# Editing a minibinder against MarR

The target is the multiple antibiotic resistance protein MarR from Rhodobacterales.

Target sequence: MTQHAHFHALLHSADLLEKRLTERLAPLGVRPRQARILVAIDVIGPTSQTILASEFDITKGSMSTMIDRLLSLDLVAREKSKTDMRGDIVSLTTKGTALIADIHDAWSDMDVIMEEALGVDKKQKLCTLARELVMALGGKIPGKR

Starting binder: MEIPPFLSEAELREAIARGDDERVARELRRMRAFLRELFERGLPNSTEAVRRYRRTWSAITYAWEMNSNSPAVEAFLAE

The two are predicted to dock like this:
Amino acid sequence: MTQHAHFHALLHSADLLEKRLTERLAPLGVRPRQARILVAIDVIGPTSQTILASEFDITKGSMSTMIDRLLSLDLVAREKSKTDMRGDIVSLTTKGTALIADIHDAWSDMDVIMEEALGVDKKQKLCTLARELVMALGGKIPGKR
Amino acid sequence: MEIPPFLSEAELREAIARGDDERVARELRRMRAFLRELFERGLPNSTEAVRRYRRTWSAITYAWEMNSNSPAVEAFLAE
Repeated sequence: MTQHAHFHALLHSADLLEKRLTERLAPLGVRPRQARILVAIDVIGPTSQTILASEFDITKGSMSTMIDRLLSLDLVAREKSKTDMRGDIVSLTTKGTALIADIHDAWSDMDVIMEEALGVDKKQKLCTLARELVMALGGKIPGKR
Repeated sequence: MEIPPFLSEAELREAIARGDDERVARELRRMRAFLRELFERGLPNSTEAVRRYRRTWSAITYAWEMNSNSPAVEAFLAE
């Protein structure tokens, strides 16, 4: 077997995990990044699209496109702020709020997949190292203060 | 399989809101130990109660990390 001695195995494992997460979320009608946005709004509460774009480190246009899709699914509501010139306020609908528990079920199932592949100890160590790497490379966890 | 008497999601969210990070950390560690035991016994999704419990752990860990900058959160996540 050819040895992947570099970071390529890490990138490939992330791709494989995202594919499985996409499949697991498909019955819920949302994609992985949409699920992350919904959970972030659940934790933060009603917030502007500008703040969300900054928290996810993406352009305002990209966030607007994602929010438009969530609006079409009736998972979020958007209102023009009368007091905040930074843009429309986005909040979860009743349908969006009801989906949050199902998203956490899906995320928990991913943890089990990783534990079955690696064992609990190696999975925990891998996730800890991945978090350390994200922080070292200047990454940002959306919603975190 | 019997689920130990853990704090409810509502109780944990209240503890997060009031900044009681030591209580949250202690409870999340108890929950994690129980989930590890279930996995080692081949029971990670054996009942709806167990699935609901894993869901609560995921939701609370996420909300706590998002709402706290304390050393207790960082110590827990580094474990």

All structures and effects on binding here are computed predictions, not measurements.

## Round 1: threonine in place of Arg54, isoleucine in place of Tyr62, tyrosine in place of Glu74

The binder's Arg54 meets MarR's Ser108 and Val112, Tyr62 lies against MarR's Val39, Val43, His104 and Trp107, and Glu74 pairs with MarR's Lys144. How does predicted affinity respond to these edits?

Result: It falls sharply, and no reliable bound arrangement emerges. Losing the aromatic ring may matter, but the edits cannot be separated.

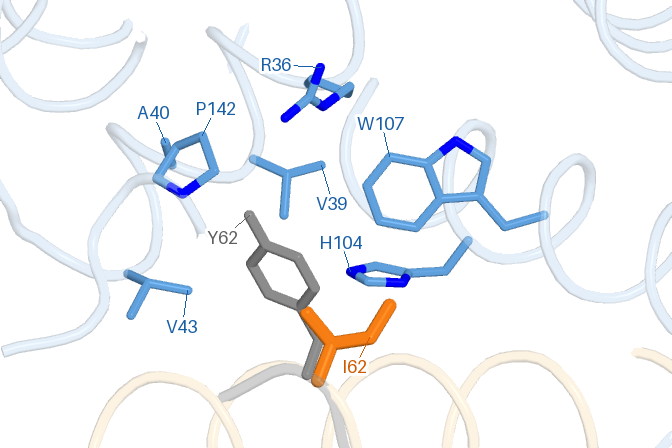
Isoleucine (orange) in place of Tyr62 (gray), overlaid on the earlier pose, with MarR's Val39, Val43, His104 and Trp107 (blue). In every panel, a dashed line is a polar contact in that particular model; a bond that most other predictions lack is treated as absent in the text.

## Round 2: tryptophan in place of Phe39, histidine in place of both Met66 and Glu79

The binder's Phe39 rests against MarR's Glu115, Glu116 and Val120, Met66 against MarR's Val43 and Pro142 to Lys144, and Glu79 shares a backbone hydrogen bond with MarR's Gln124. Do the edits improve or worsen modelled binding?

Result: They worsen it greatly. The binder's placement becomes uncertain, so contacts cannot explain why.

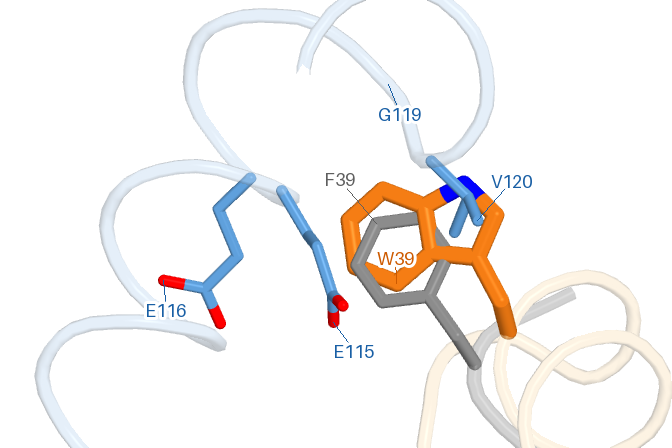
Tryptophan in place of Phe39, overlaid on the earlier pose, near MarR's Glu115, Glu116 and Val120.

## Round 3: tryptophan in place of Glu74

Glu74, on binder helix 4, forms a salt bridge with MarR's Lys144. Is the tryptophan variant predicted to bind more strongly?

Result: No, it appears far weaker, with no dependable pose. Lost charge or added bulk could be responsible.

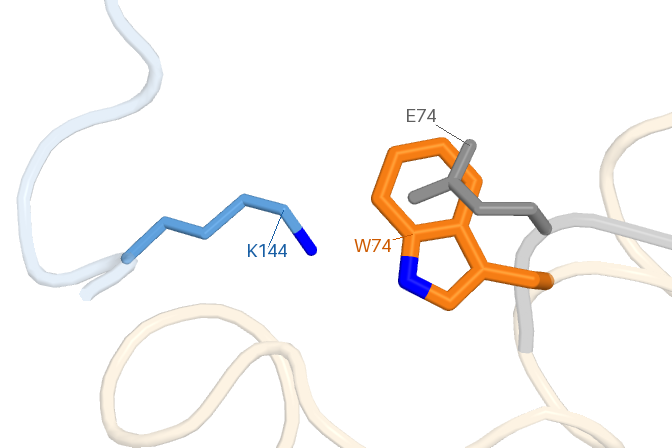
Tryptophan in place of Glu74, overlaid on the earlier pose, near MarR's Lys144.

## Round 4: phenylalanine in place of Leu77

Leu77, also on helix 4, leans on MarR's Arg131. Would the binder be expected to bind better or worse after this edit?

Result: Better, and this variant becomes the incumbent, the base for further edits. Phe77 keeps that contact, while the binder's Met66 gains MarR's Ile44. A flat ring may suit arginine's planar end better than leucine does.

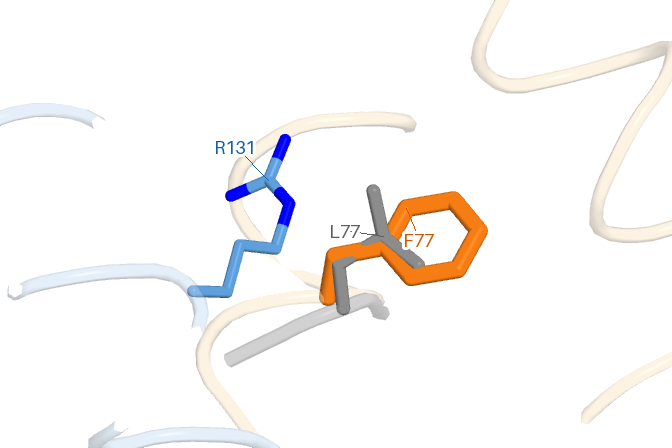
Phenylalanine in place of Leu77, with MarR's Arg131.

## Round 5: leucine in place of Arg32, tryptophan in place of Glu65, aspartate in place of Asn69

The binder's Arg32 grazes MarR's Gln124, Glu65 pairs with MarR's Arg131 and touches its Ile141 and Lys144, and Asn69 hydrogen-bonds to MarR's Arg145 backbone. Plainly, do the edits help or harm predicted binding?

Result: They harm it badly. Trp65 keeps the same neighbors without the salt bridge, Asp69 makes no lasting contact, and hydrogen bonds to MarR's Gln124 disappear. These polar losses probably add up.

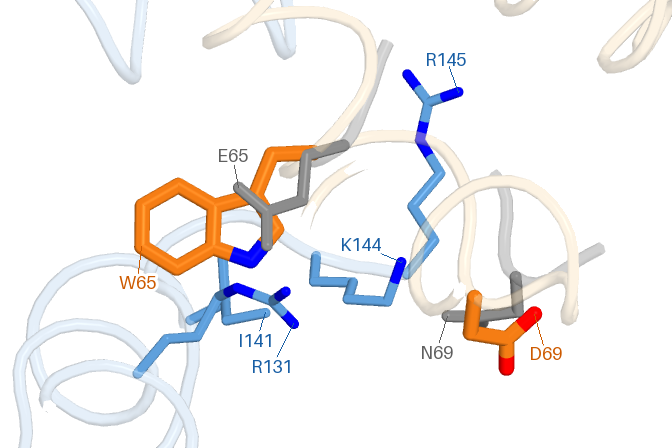
Tryptophan in place of Glu65 and aspartate in place of Asn69, with MarR's Arg131, Ile141, Lys144 and Arg145.

## Round 6: lysine in place of Arg54

On the incumbent's helix 3, Arg54 lies against MarR's Val112 and pairs with its Glu115. What happens to predicted affinity with lysine?

Result: It drops steeply, leaving no trustworthy pose. Positive charge alone seems insufficient here.

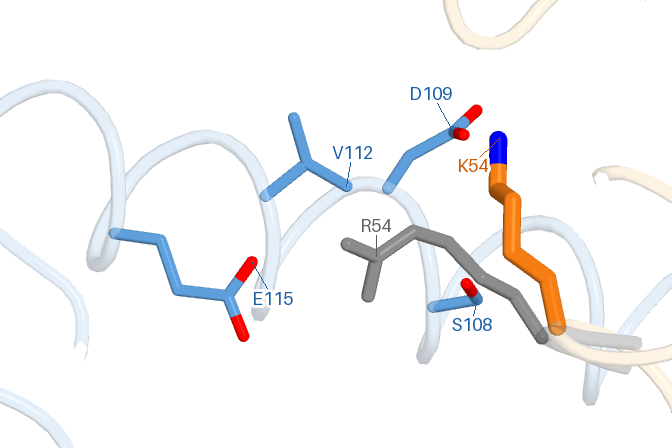
Lysine in place of Arg54, overlaid on the earlier pose, near MarR's Val112 and Glu115.

## Round 7: arginine in place of Ala63, leucine in place of Asn67, alanine in place of Val73

These binder residues only brush MarR: Ala63 at its Val43, Asn67 at its Val43 and Arg145, and Val73 at its Lys144. Does modelled binding improve or worsen?

Result: It improves, and all three edits carry forward. Arg63 forms a salt bridge with MarR's Asp42 and joins Leu67 against MarR's Val43. Ala73 has no stable contact, and the binder's Glu74 loses a bridge to MarR's Arg131. The new pairing and nonpolar cover plausibly outweigh that loss, though no edit is tested alone.

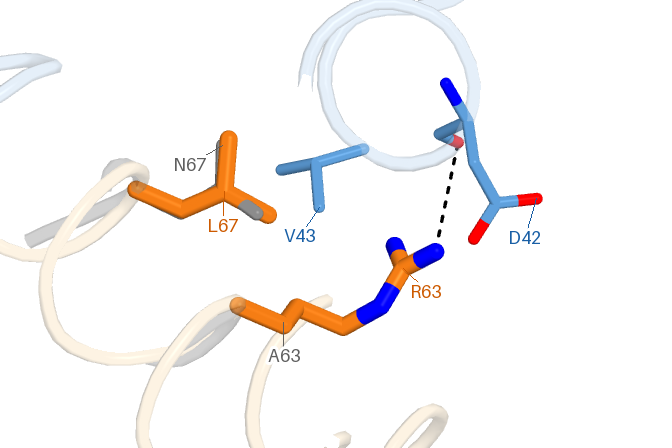
Arginine in place of Ala63 and leucine in place of Asn67, with MarR's Asp42 and Val43.

## Round 8: lysine in place of Arg54

The new incumbent's Arg54 still engages MarR's Val112 and Glu115. Is the lysine variant predicted to bind more strongly in this setting?

Result: No, it appears weaker. Lys54 keeps the valine contact but loses the salt bridge, perhaps because it lacks arginine's reach and broad hydrogen-bonding tip.

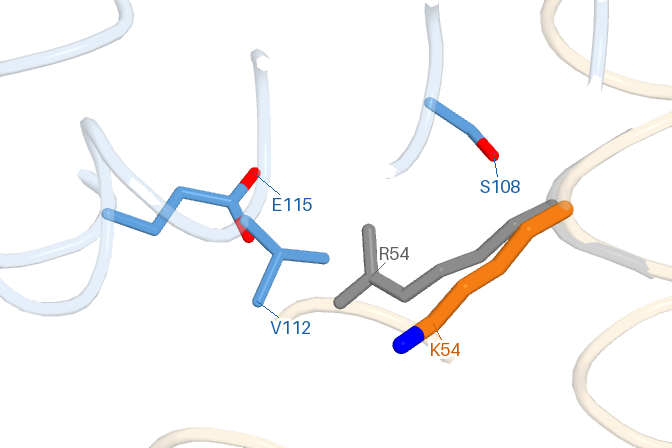
Lysine in place of Arg54, with MarR's Ser108, Val112 and Glu115.

## Round 9: glutamate in place of Asn69

Asn69, in a binder loop, skims MarR's Lys144. Would predicted binding be better or worse with glutamate?

Result: Neither, it should be similar, and the incumbent stays. Glu69 only grazes MarR's Gly143, Lys144 and Arg145, apparently too loosely for its charge to count.

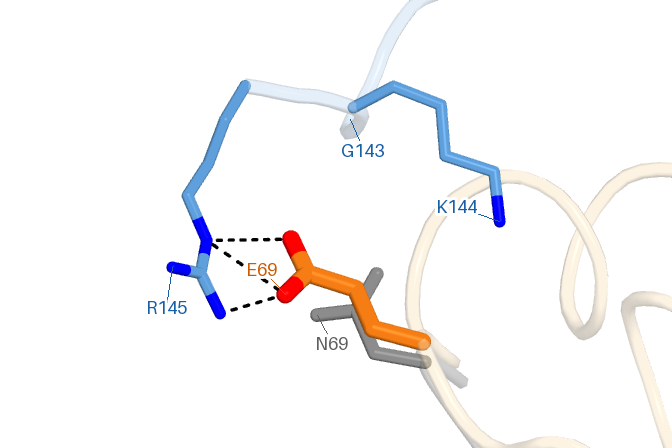
Glutamate in place of Asn69, with MarR's Gly143, Lys144 and Arg145.

## Round 10: leucine in place of Tyr53

Tyr53, on binder helix 3, has no persistent contact with MarR. Does leucine help or harm predicted binding?

Result: It helps, and joins the incumbent. Leu53 makes no regular contact either, and the binder's Glu40 now sits near MarR's like-charged Asp121. The contacts do not explain the gain.

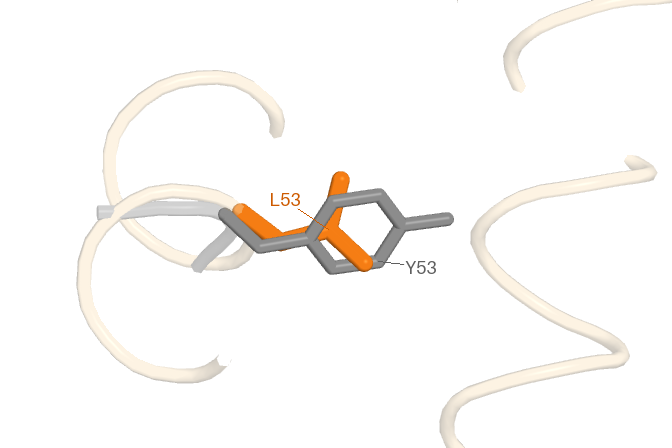
Leucine in place of Tyr53, with no MarR residue close enough to draw.

## Round 11: aspartate in place of Arg55

Arg55, on binder helix 3, rests on MarR's Ala101 and forms a salt bridge with its Asp105. How does predicted affinity change?

Result: It falls a long way. Asp55 puts a negative charge beside MarR's Asp105, and the likely repulsion seems to outweigh a new bridge to that residue from the binder's Arg51.

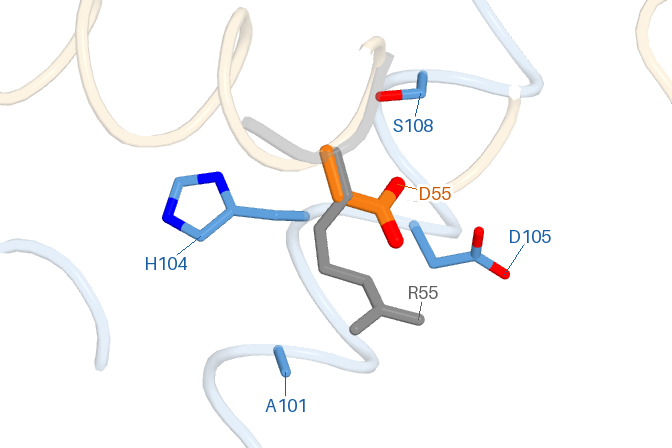
Aspartate in place of Arg55, with MarR's Ala101 and Asp105.

## Round 12: tyrosine in place of Ser58

Ser58, on the same helix, sits against MarR's His104 and hydrogen-bonds to it. Does tyrosine improve or worsen computed binding?

Result: It worsens it severely. Tyr58 lies instead against MarR's Trp107, Ser108 and Asp111, and the binder's Tyr62 loses MarR's Val43. The ring is probably too large for serine's niche.

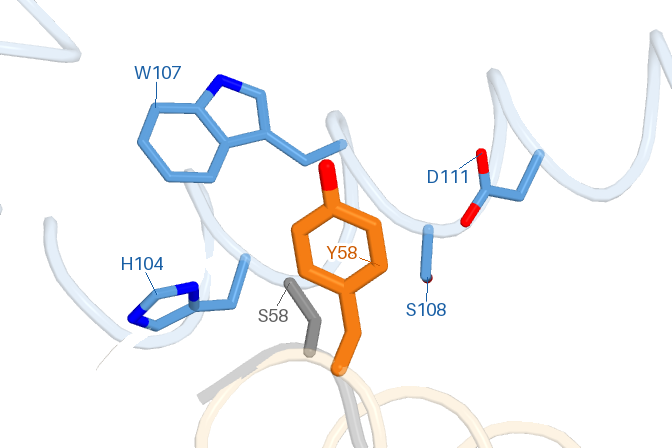
Tyrosine in place of Ser58, with MarR's His104, Trp107, Ser108 and Asp111.

## Round 13: glycine in place of Ala78

Ala78, on binder helix 4, scarcely reaches MarR's Thr128. Is the glycine variant predicted to bind more strongly?

Result: No, it appears comparable and is not kept. The contact remains faint, suggesting that the methyl group contributes little.

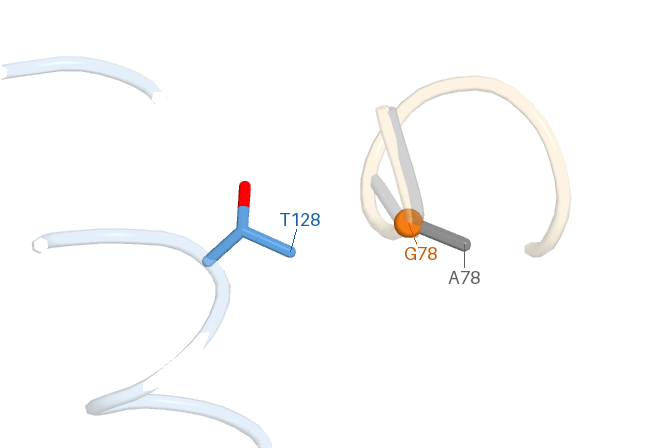
Glycine in place of Ala78, with MarR's Thr128.

## Round 14: arginine in place of Tyr62, serine in place of Leu67, leucine in place of Ala78

The binder's Tyr62 covers MarR's Val39, Val43 and Trp107, Leu67 also meets MarR's Val43, and Ala78 brushes MarR's Thr128. Would modelled binding be better or worse afterward?

Result: Much worse, apparently, and the binder shifts position. Arg62 turns to MarR's Ser108 and Asp111, while Ser67 and Leu78 find no lasting partners. Uncovering the nonpolar patch is a plausible cause, though the edits act together.

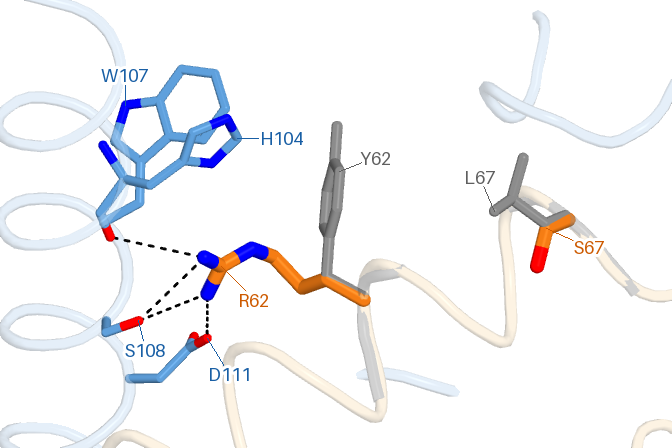
Arginine in place of Tyr62 and serine in place of Leu67, with the old binder overlaid on the new pose, near MarR's Trp107, Ser108 and Asp111.

## Round 15: tyrosine in place of Arg63

Arg63, on binder helix 3, pairs with MarR's Asp42 and touches its Val43. Put simply, does tyrosine help or harm predicted binding?

Result: It harms it. Tyr63 retains only the valine contact, which suggests that the salt bridge matters.

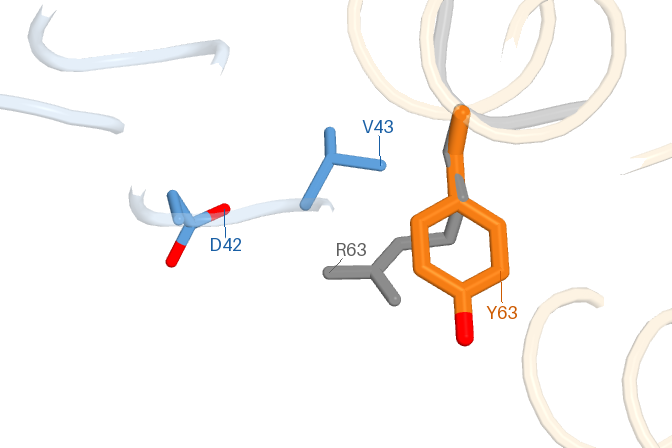
Tyrosine in place of Arg63, with MarR's Asp42 and Val43.

## Round 16: tyrosine in place of Met66

Met66, on binder helix 3, nestles among MarR's Ala40, Val43, Ile44 and Pro142. What does tyrosine do to predicted affinity?

Result: Affinity holds steady in the prediction, so methionine stays. Tyr66 gives up MarR's Ala40 but reaches its Gly143 and hydrogen-bonds to its Glu55, possibly an even trade.

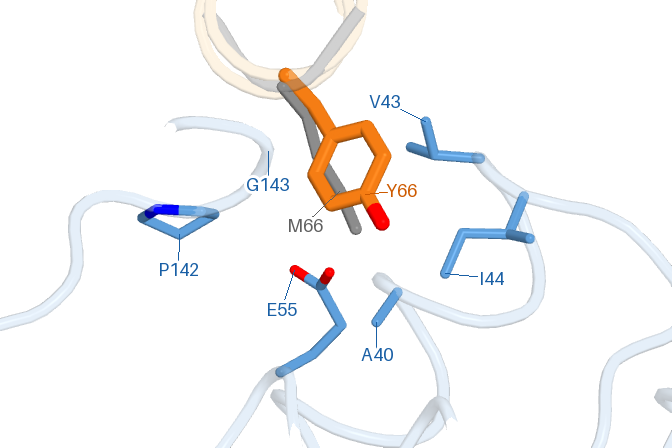
Tyrosine in place of Met66, with MarR's Val43, Ile44, Glu55 and Pro142.

## Round 17: tyrosine in place of Arg55

The incumbent's Arg55 touches MarR's Ala101 and pairs with its Asp105. Does tyrosine improve or worsen expected binding?

Result: It worsens it. Tyr55 lies against MarR's Ala101 and His104 without a salt bridge. The penalty is smaller than with aspartate, consistent with losing attraction without adding repulsion.

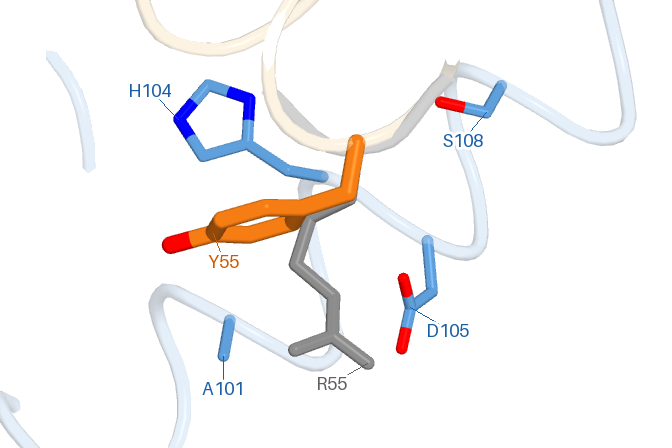
Tyrosine in place of Arg55, with MarR's Ala101, His104 and Asp105.

## What does MarR want from a binder?

The best design is the incumbent from round 10, carrying Leu53, Arg63, Leu67, Ala73 and Phe77. It is predicted to bind far better than the start.

Final binder: MEIPPFLSEAELREAIARGDDERVARELRRMRAFLRELFERGLPNSTEAVRRLRRTWSAITYRWEMLSNSPAAEAFFAE

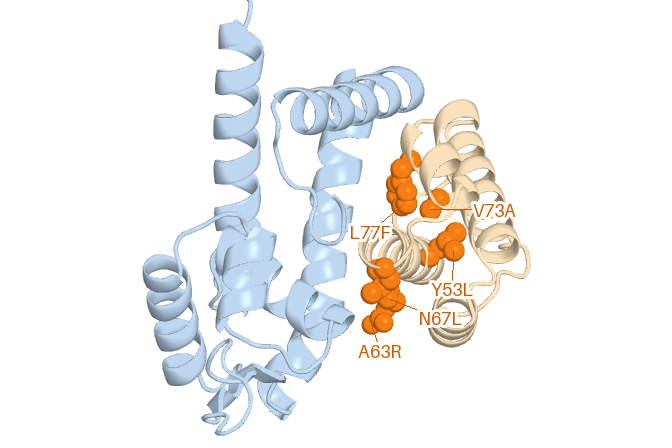
The final complex, with MarR pale blue, the binder pale orange and side chains that differ from the start as orange spheres.

The predictions favor an interface centered on binder helix 3, with Tyr62, Met66 and Leu67 covering the nonpolar patch around MarR's Val43. Tyrosine serves about equally at 66. Around that patch, they favor arginines at binder positions 54, 55 and 63, facing MarR's Glu115, Asp105 and Asp42 respectively, and a small, polar Ser58 against MarR's His104. MarR's Arg131 appears well matched by the binder's Phe77 and, less certainly, Glu65. Leucine is preferred to tyrosine at 53 for unclear reasons.

The predictions argue against giving up those arginines (even for lysine at 54), placing an acid opposite MarR's Asp105, putting a bulky ring at binder position 58 or 74, and probably against making the nonpolar cover polar.